Engineer: How does the starting design, an 80-residue minibinder, sit on 3-oxoacyl-[acyl-carrier protein] reductase from Reinekea?

Target: MNLLREPIDVLLLSNVMRAGVAALVKSLASQLSPYGIRVNNIIPGLIATDRIATLDAARSARSGISIEAHREQVWAQIPAKRYGQPEEFANAATFLLSDAASYINGTGLVVDGGKMKSL

Starting binder: DLKKKILKIVKKAAKKKKKISVLVFLDDDEDDEEAEELAKAILKNLKKKGLDKKKRPLIIFRMINGDTIEPSDVFDDDDQ

Predicted complex (target, then binder):
């Protein structure tokens, strides 16, 4: 279990790992499709979990600003101008797992309110 | 490695002749607590929609810097 990462190192590894995972998911989707198995991935943006609320409080205190001001700075970077809700992310994941997604195979779904600029 | 782990788990579930959907849960979060909350939200929603243990032909993985969380933490495919 990896508990700590350098911010720069994490971003670089995550970008490389994300591309590698997307390729793996495509490969598995193709290999397993003859057996009736679908393989997709899902990628959350900033979601309003209890953990992120704790981090918001710590980060605002460290910066010497109100938690509201901190959140406004974070939300400004998100086209939807808010956090997503755990239920919103869960609905997207449930859809991919359901029969409603029966013709969706080998794709990645980004659930981030438009924050991610690259594919 | 990760592909081998995923294939092993999927092949085991396929031997039970269940229709399977696999979801790879990828995030770049530095903190396992956030990822666990999201995984629990998915499981709660699956249960609400009637896709719980007895109807769950589903495998969910979480990626943490190349490591995989075992499906038993977020997936229970046999409760008999």
């Amino acid at each position: 279990m990896n508990l700590l990462r350098e911010p720069i190192d994490v971003l670089l590894l995550s970008n490389v790992m994300r591309a590698g995972v997307a390729a793996l998911v495509k490969s598995l989707a193709s290999q397993l499709s003859p057996y009736g198995i679908r393989v997709n991935n899902i990628i959350p943006g900033l979601i309003a979990t209890d953990r992120i609320a704790t981090l918001d409080a710590a980060r605002s205190a460290r910066s010497g600003i109100s938690i509201e001001a901190h959140r406004e700075q974070v939300w400004a970077q998100i086209p939807a101008k808010r956090y997503g809700q755990p239920e919103e992310f869960a609905n997207a994941a449930t859809f991919l797992l359901s029969d409603a997604a029966s013709y969706i195979n080998g794709t990645g779904l980004v659930v981030d309110g438009g924050k991610m600029k690259s594919l | 490695d990760l592909k081998k782990k995923i294939l092993k788990i999927v092949k085991k579930a396929a031997k039970k002749k269940k229709k399977i959907s696999v979801l790879v849960f990828l995030d770049d979060d530095e903190d396992d607590e956030e990822a666990e909350e999201l995984a629990k939200a998915i499981l709660k929603n699956l249960k609400k929609k009637g896709l719980d243990k007895k109807k769950r032909p589903l495998i969910i993985f979480r990626m943490i810097n190349g490591d995989t969380i075992e499906p038993s933490d977020v997936f229970d495919d046999d409760d008999q």

Analyst: Its first strand pairs with target Asn40 and Ile42. Its first helix covers target Leu24, Leu28 and Leu32, while its second runs from target Arg51 across Phe89 to Leu97. All structures and binding changes here are computed, not measured.

Engineer: With the start as the reference, does the S21G, V24I, D32L design show enhanced predicted affinity?

Analyst: No, comparable. Binder Gly21 gives up hydrogen bonds to target Arg38 and Leu97, and binder Ile24 loses backbone pairing with target Asn40 and Ile42. Position 32 stays off the interface. The contacts don't explain why these losses are tolerated.

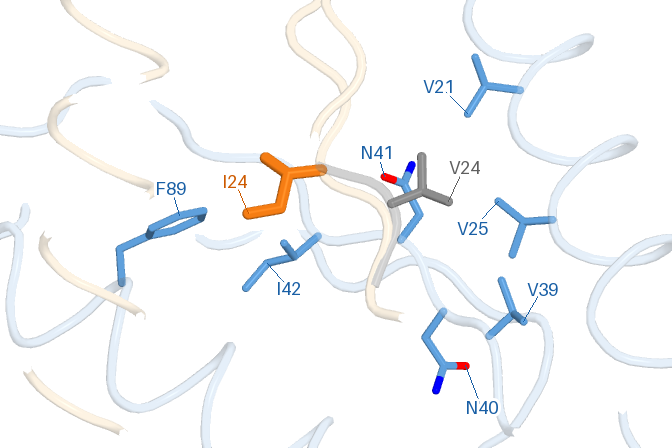
V24I near target Asn40, Asn41 and Ile42, with the old side chain gray, the new orange and target residues blue. Dashes in these pictures mark polar contacts in a single prediction; only those that persist from model to model count as bonds in the text.

Engineer: True or false: E30Y, D32E and L38D would boost predicted affinity.

Analyst: False; it drops sharply. Binder Leu38 touches target Pro44, Ile47, Thr49 and Phe89, whereas aspartate keeps only Phe89. Binder residue 30 moves from target Val10 to Pro44. A charge in that greasy patch is the likeliest cost, though it isn't tested alone.

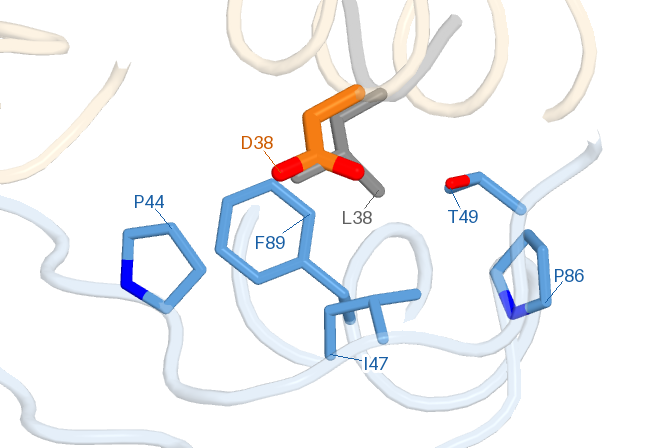
L38D beside target Pro44, Ile47, Thr49 and Phe89.

Engineer: L23I, D28R and E33F would impair modelled recognition. True?

Analyst: Not true; it stays steady. Binder Ile23 retains leucine's hydrophobic partners, target Ile42, Ala93, Leu96 and Leu97. The other replacements remove salt bridges to target Arg18 and Arg51, suggesting those are dispensable.

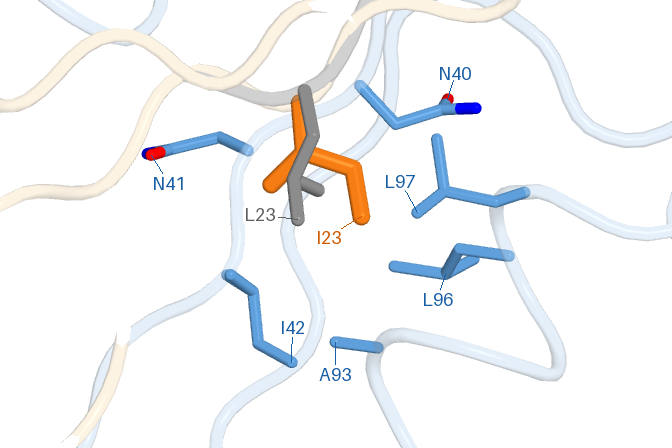
L23I among target Ile42, Ala93, Leu96 and Leu97.

Engineer: Is the L2V, I42Y, L58W design predicted to be stronger or weaker than the reference?

Analyst: Much weaker. Binder residue 42 leaves target Phe89 and Ala90 for Thr94 and Leu97, perhaps because tyrosine is too bulky. Binder Val2 only grazes target Leu24, while binder Trp58 still meets target Leu97. The blame may be shared.

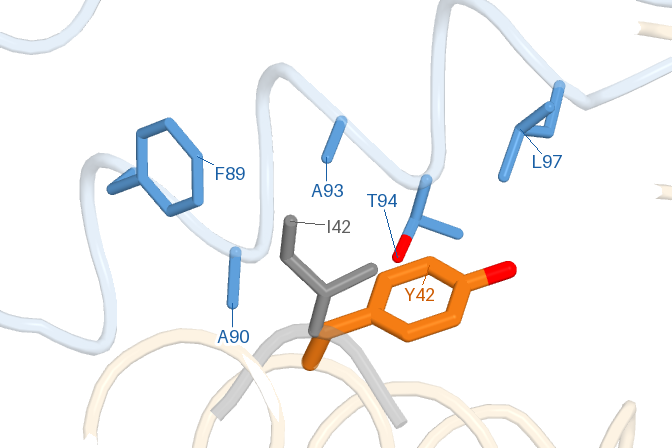
I42Y with target Phe89, Ala90, Ala93, Thr94 and Leu97.

Engineer: Do K3V, D32W and I42E tend to improve or spoil predicted binding?

Analyst: They spoil it badly, leaving no reliable placement for the binder. In the reference, binder Lys3 lies against target Leu24 and Leu28, and binder Ile42 against target Phe89, Ala90 and Ala93. Glutamate plausibly suits that nonpolar surface poorly.

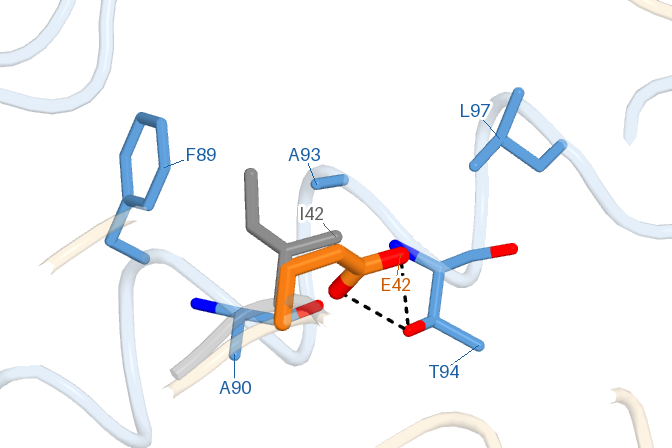
I42E near target Phe89, Ala90 and Ala93.

Engineer: Does the E33F, E37F, L38S design show enhanced predicted affinity?

Analyst: No, greatly diminished, again without a trustworthy arrangement. E33F was tolerated earlier, so suspicion falls on the others. Phenylalanine cannot make binder Glu37's hydrogen bonds to the backbone of target Asp50 and Arg51, and serine lacks binder Leu38's hydrophobic bulk.

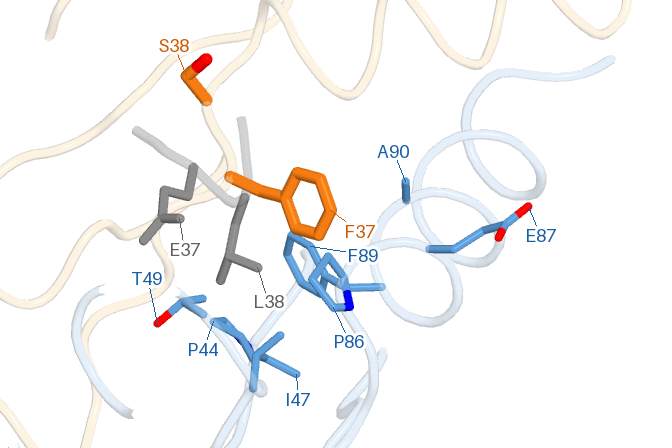
E37F and L38S near target Pro44, Ile47, Thr49 and Phe89.

Engineer: True or false: A14N, D27K and E30F would boost predicted affinity.

Analyst: False; it stays level. Binder Asn14 and Lys27 settle more closely against target Ile37 and Pro44 respectively, while binder residue 30 leaves target Val10. These contacts may be peripheral, or may offset each other.

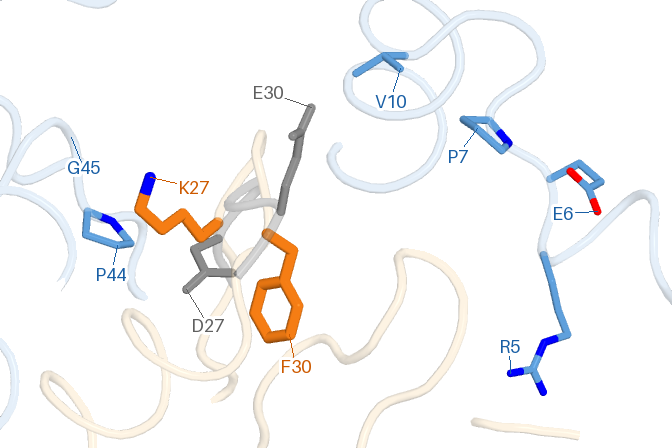
E30F and D27K near target Pro7, Val10 and Pro44.

Engineer: D27I alone would impair modelled recognition. True?

Analyst: Not true; it holds steady. Isoleucine rests on target Pro44, which aspartate only brushes, but binder Glu34 loses target Thr49. Like lysine, it apparently gains little there.

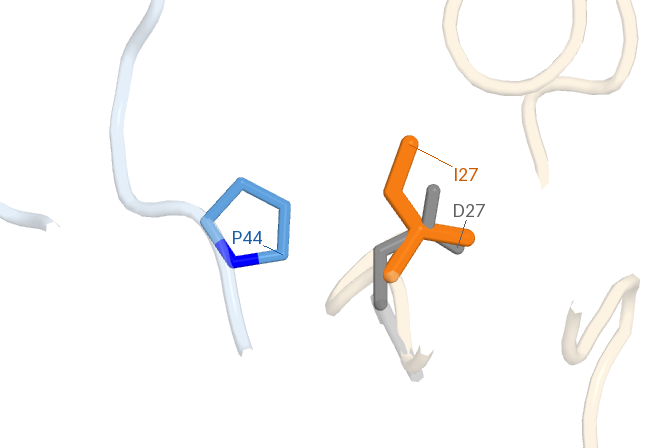
D27I beside target Pro44.

Engineer: Is the L26Q design predicted to be stronger or weaker?

Analyst: Stronger, so it becomes the reference. Glutamine gives up leucine's contact with target Arg18 but keeps Val21, Ile43 and the backbone pairing with Ile42. It adds a hydrogen bond to target Asn41, which leucine's side chain cannot make. That probably helps, although the binder also repositions.

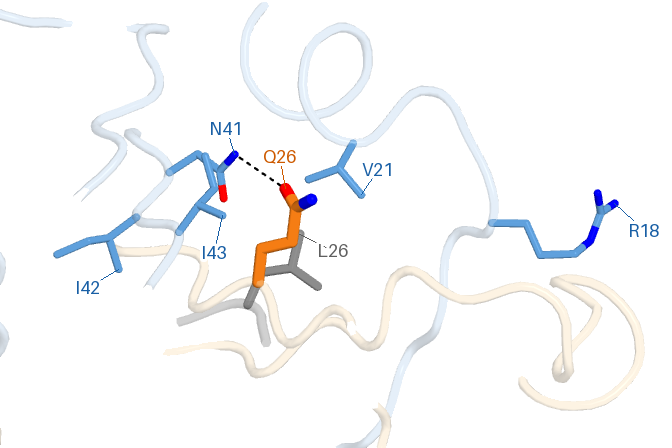
L26Q with target Arg18, Val21, Asn41, Ile42 and Ile43.

Engineer: Do S21Q, V24L and Q26S tend to improve or spoil predicted binding?

Analyst: They improve it, and all three carry forward. Binder Leu24 trades target Val25 for Leu28 and Asn41, keeping its strand pairing. Binder Ser26 hydrogen-bonds to target Asn41 through both side chain and backbone. Binder Gln21 still touches target Leu97 but loses the hydrogen bond. A snugger strand is plausible, though no replacement earns individual credit.

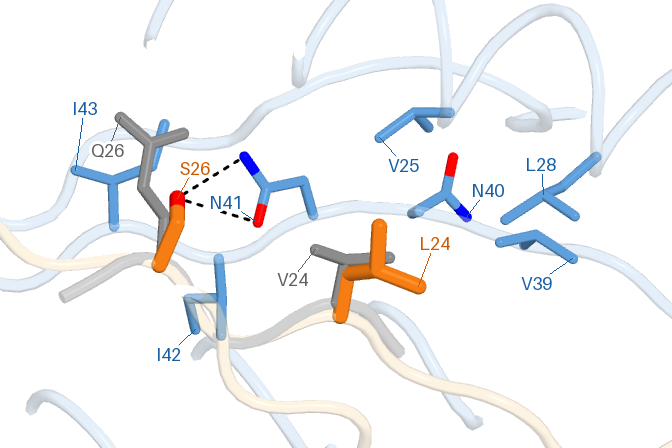
V24L and Q26S along target Leu28, Asn40, Asn41 and Ile42.

Engineer: Does the D67K design show enhanced predicted affinity over this reference?

Analyst: No, comparable. Neither side chain holds a lasting contact with the target, which probably explains why reversing this binder loop's charge matters little.

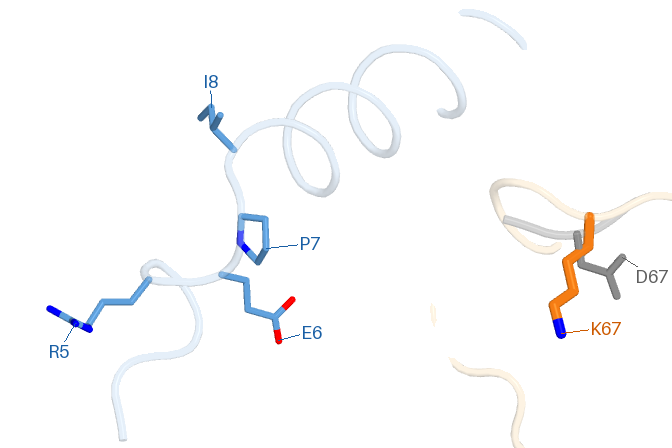
D67K with target Arg5, Glu6, Pro7 and Ile8.

Engineer: True or false: L2I, F25M and V74I would boost predicted affinity.

Analyst: True, it goes up, making this the reference. Binder residue 2 moves from target Leu24 to Val16. Binder Met25 keeps target Phe89 and exchanges Pro44 for Ile42, perhaps fitting better through flexibility. Position 74 stays uninvolved. Binder Ser26 also gains target Ile43 as the complex adjusts, so the cause remains unresolved.

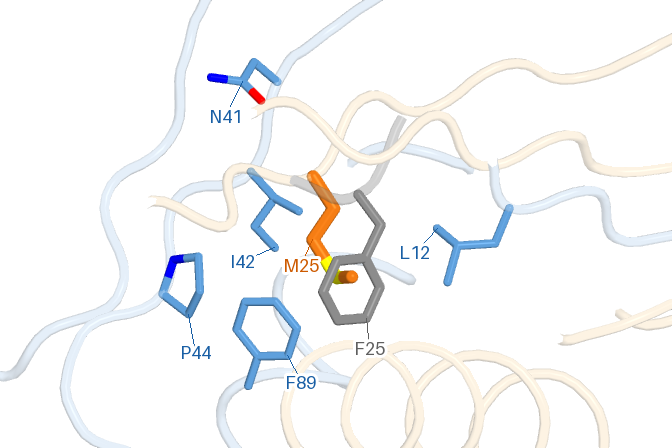
F25M near target Ile42, Pro44 and Phe89.

Engineer: V22Q, E34Q and K54G would impair modelled recognition. True?

Analyst: True, severely. Binder Val22 sits against target Ile37 and Val39, and glutamine abandons both for Leu97. Binder Gln34 swaps target Arg51 for hydrogen bonds to Ile47 and Thr49, and binder Gly54 loses a faint touch on target Pro7. Losing the strand's hydrophobic anchor seems the likeliest cause.

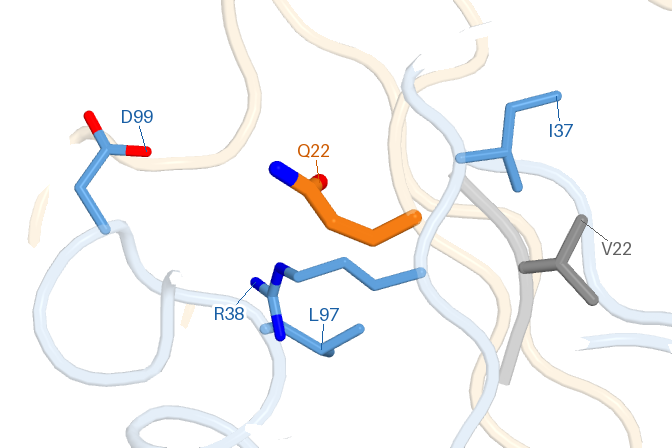
V22Q with target Ile37, Arg38 and Leu97, the old binder overlaid on the new pose.

Engineer: Is the P57A design predicted to be stronger or weaker?

Analyst: Weaker. Binder Pro57 only skims target Asp9, and alanine loses that. Elsewhere, binder Lys11 leaves target Tyr35 and binder Ser26 loses its backbone bond to target Asn41. Proline's rigidity may hold the binder in shape.

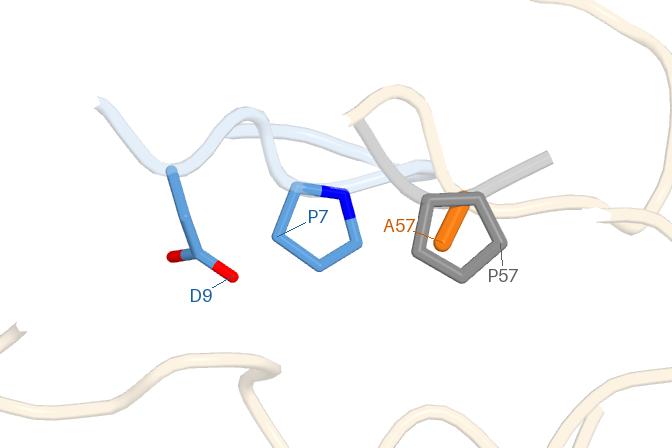
P57A near target Pro7 and Asp9.

Engineer: Do A41E, T68D and I74V tend to improve or spoil predicted binding?

Analyst: They spoil it. Binder Glu41 presses against target Pro86 and Ala90, which alanine hardly reaches, while positions 68 and 74 stay clear of the target. A charge on that nonpolar spot may be unwelcome, and binder Ser26 also loses target Ile43.

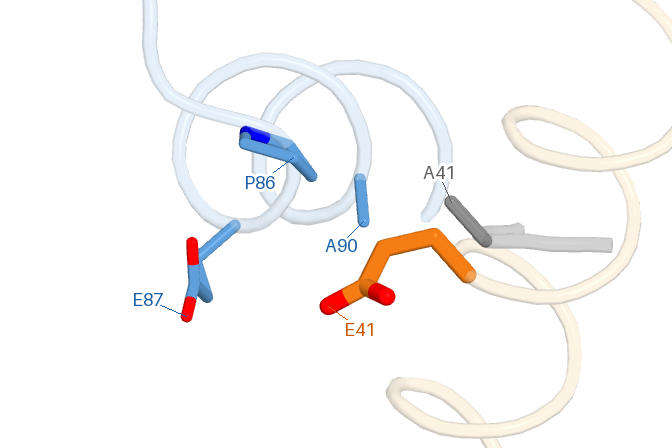
A41E beside target Pro86, Glu87 and Ala90.

Engineer: Does the A39S, L43I, F75I design show enhanced predicted affinity?

Analyst: No, diminished. Binder Ile43 loses leucine's contact with target Val10, and binder Ser39 loses alanine's light touch on target Leu12. Position 75 has no regular target partner either way. Both helix replacements are also poorer helix formers, which may contribute.

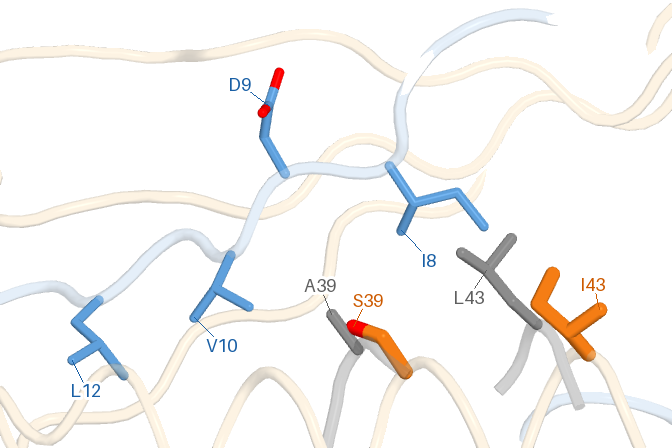
L43I and A39S near target Val10 and Leu12.

Engineer: Which design is best overall?

Analyst: The one carrying L2I, S21Q, V24L, F25M, L26S and V74I. It is predicted to bind far better than the start, with a confidently modelled interface.

Final binder: DIKKKILKIVKKAAKKKKKIQVLLMSDDDEDDEEAEELAKAILKNLKKKGLDKKKRPLIIFRMINGDTIEPSDIFDDDDQ

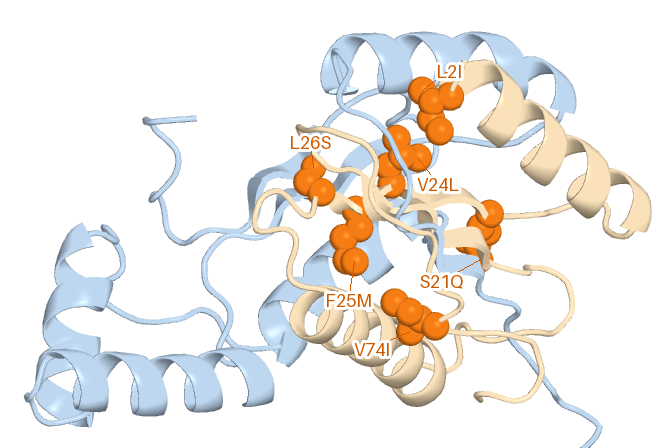
The final complex, target pale blue and binder pale orange, with side chains that differ from the start as orange spheres.

Engineer: What does this target want from a binder?

Analyst: The predictions favor a strand paired with target Asn40 and Ile42, with hydrophobic side chains at binder positions 22 through 25 and a polar one at 26 to hydrogen-bond with target Asn41. The binder's first helix should cover target Leu28 and Leu32 with nonpolar residues. On its second, they favor Leu38 and Ile42 against the patch around target Phe89, Glu37 bonding to the target backbone, small Ala41, and Leu43 against target Val10. Binder Pro57 is worth keeping.

They disfavor polar replacements at binder positions 22 and 38, and charge or aromatic bulk at 42, though each of those comes from combined changes. Replacements at binder positions 27 and 67 appear to offer little.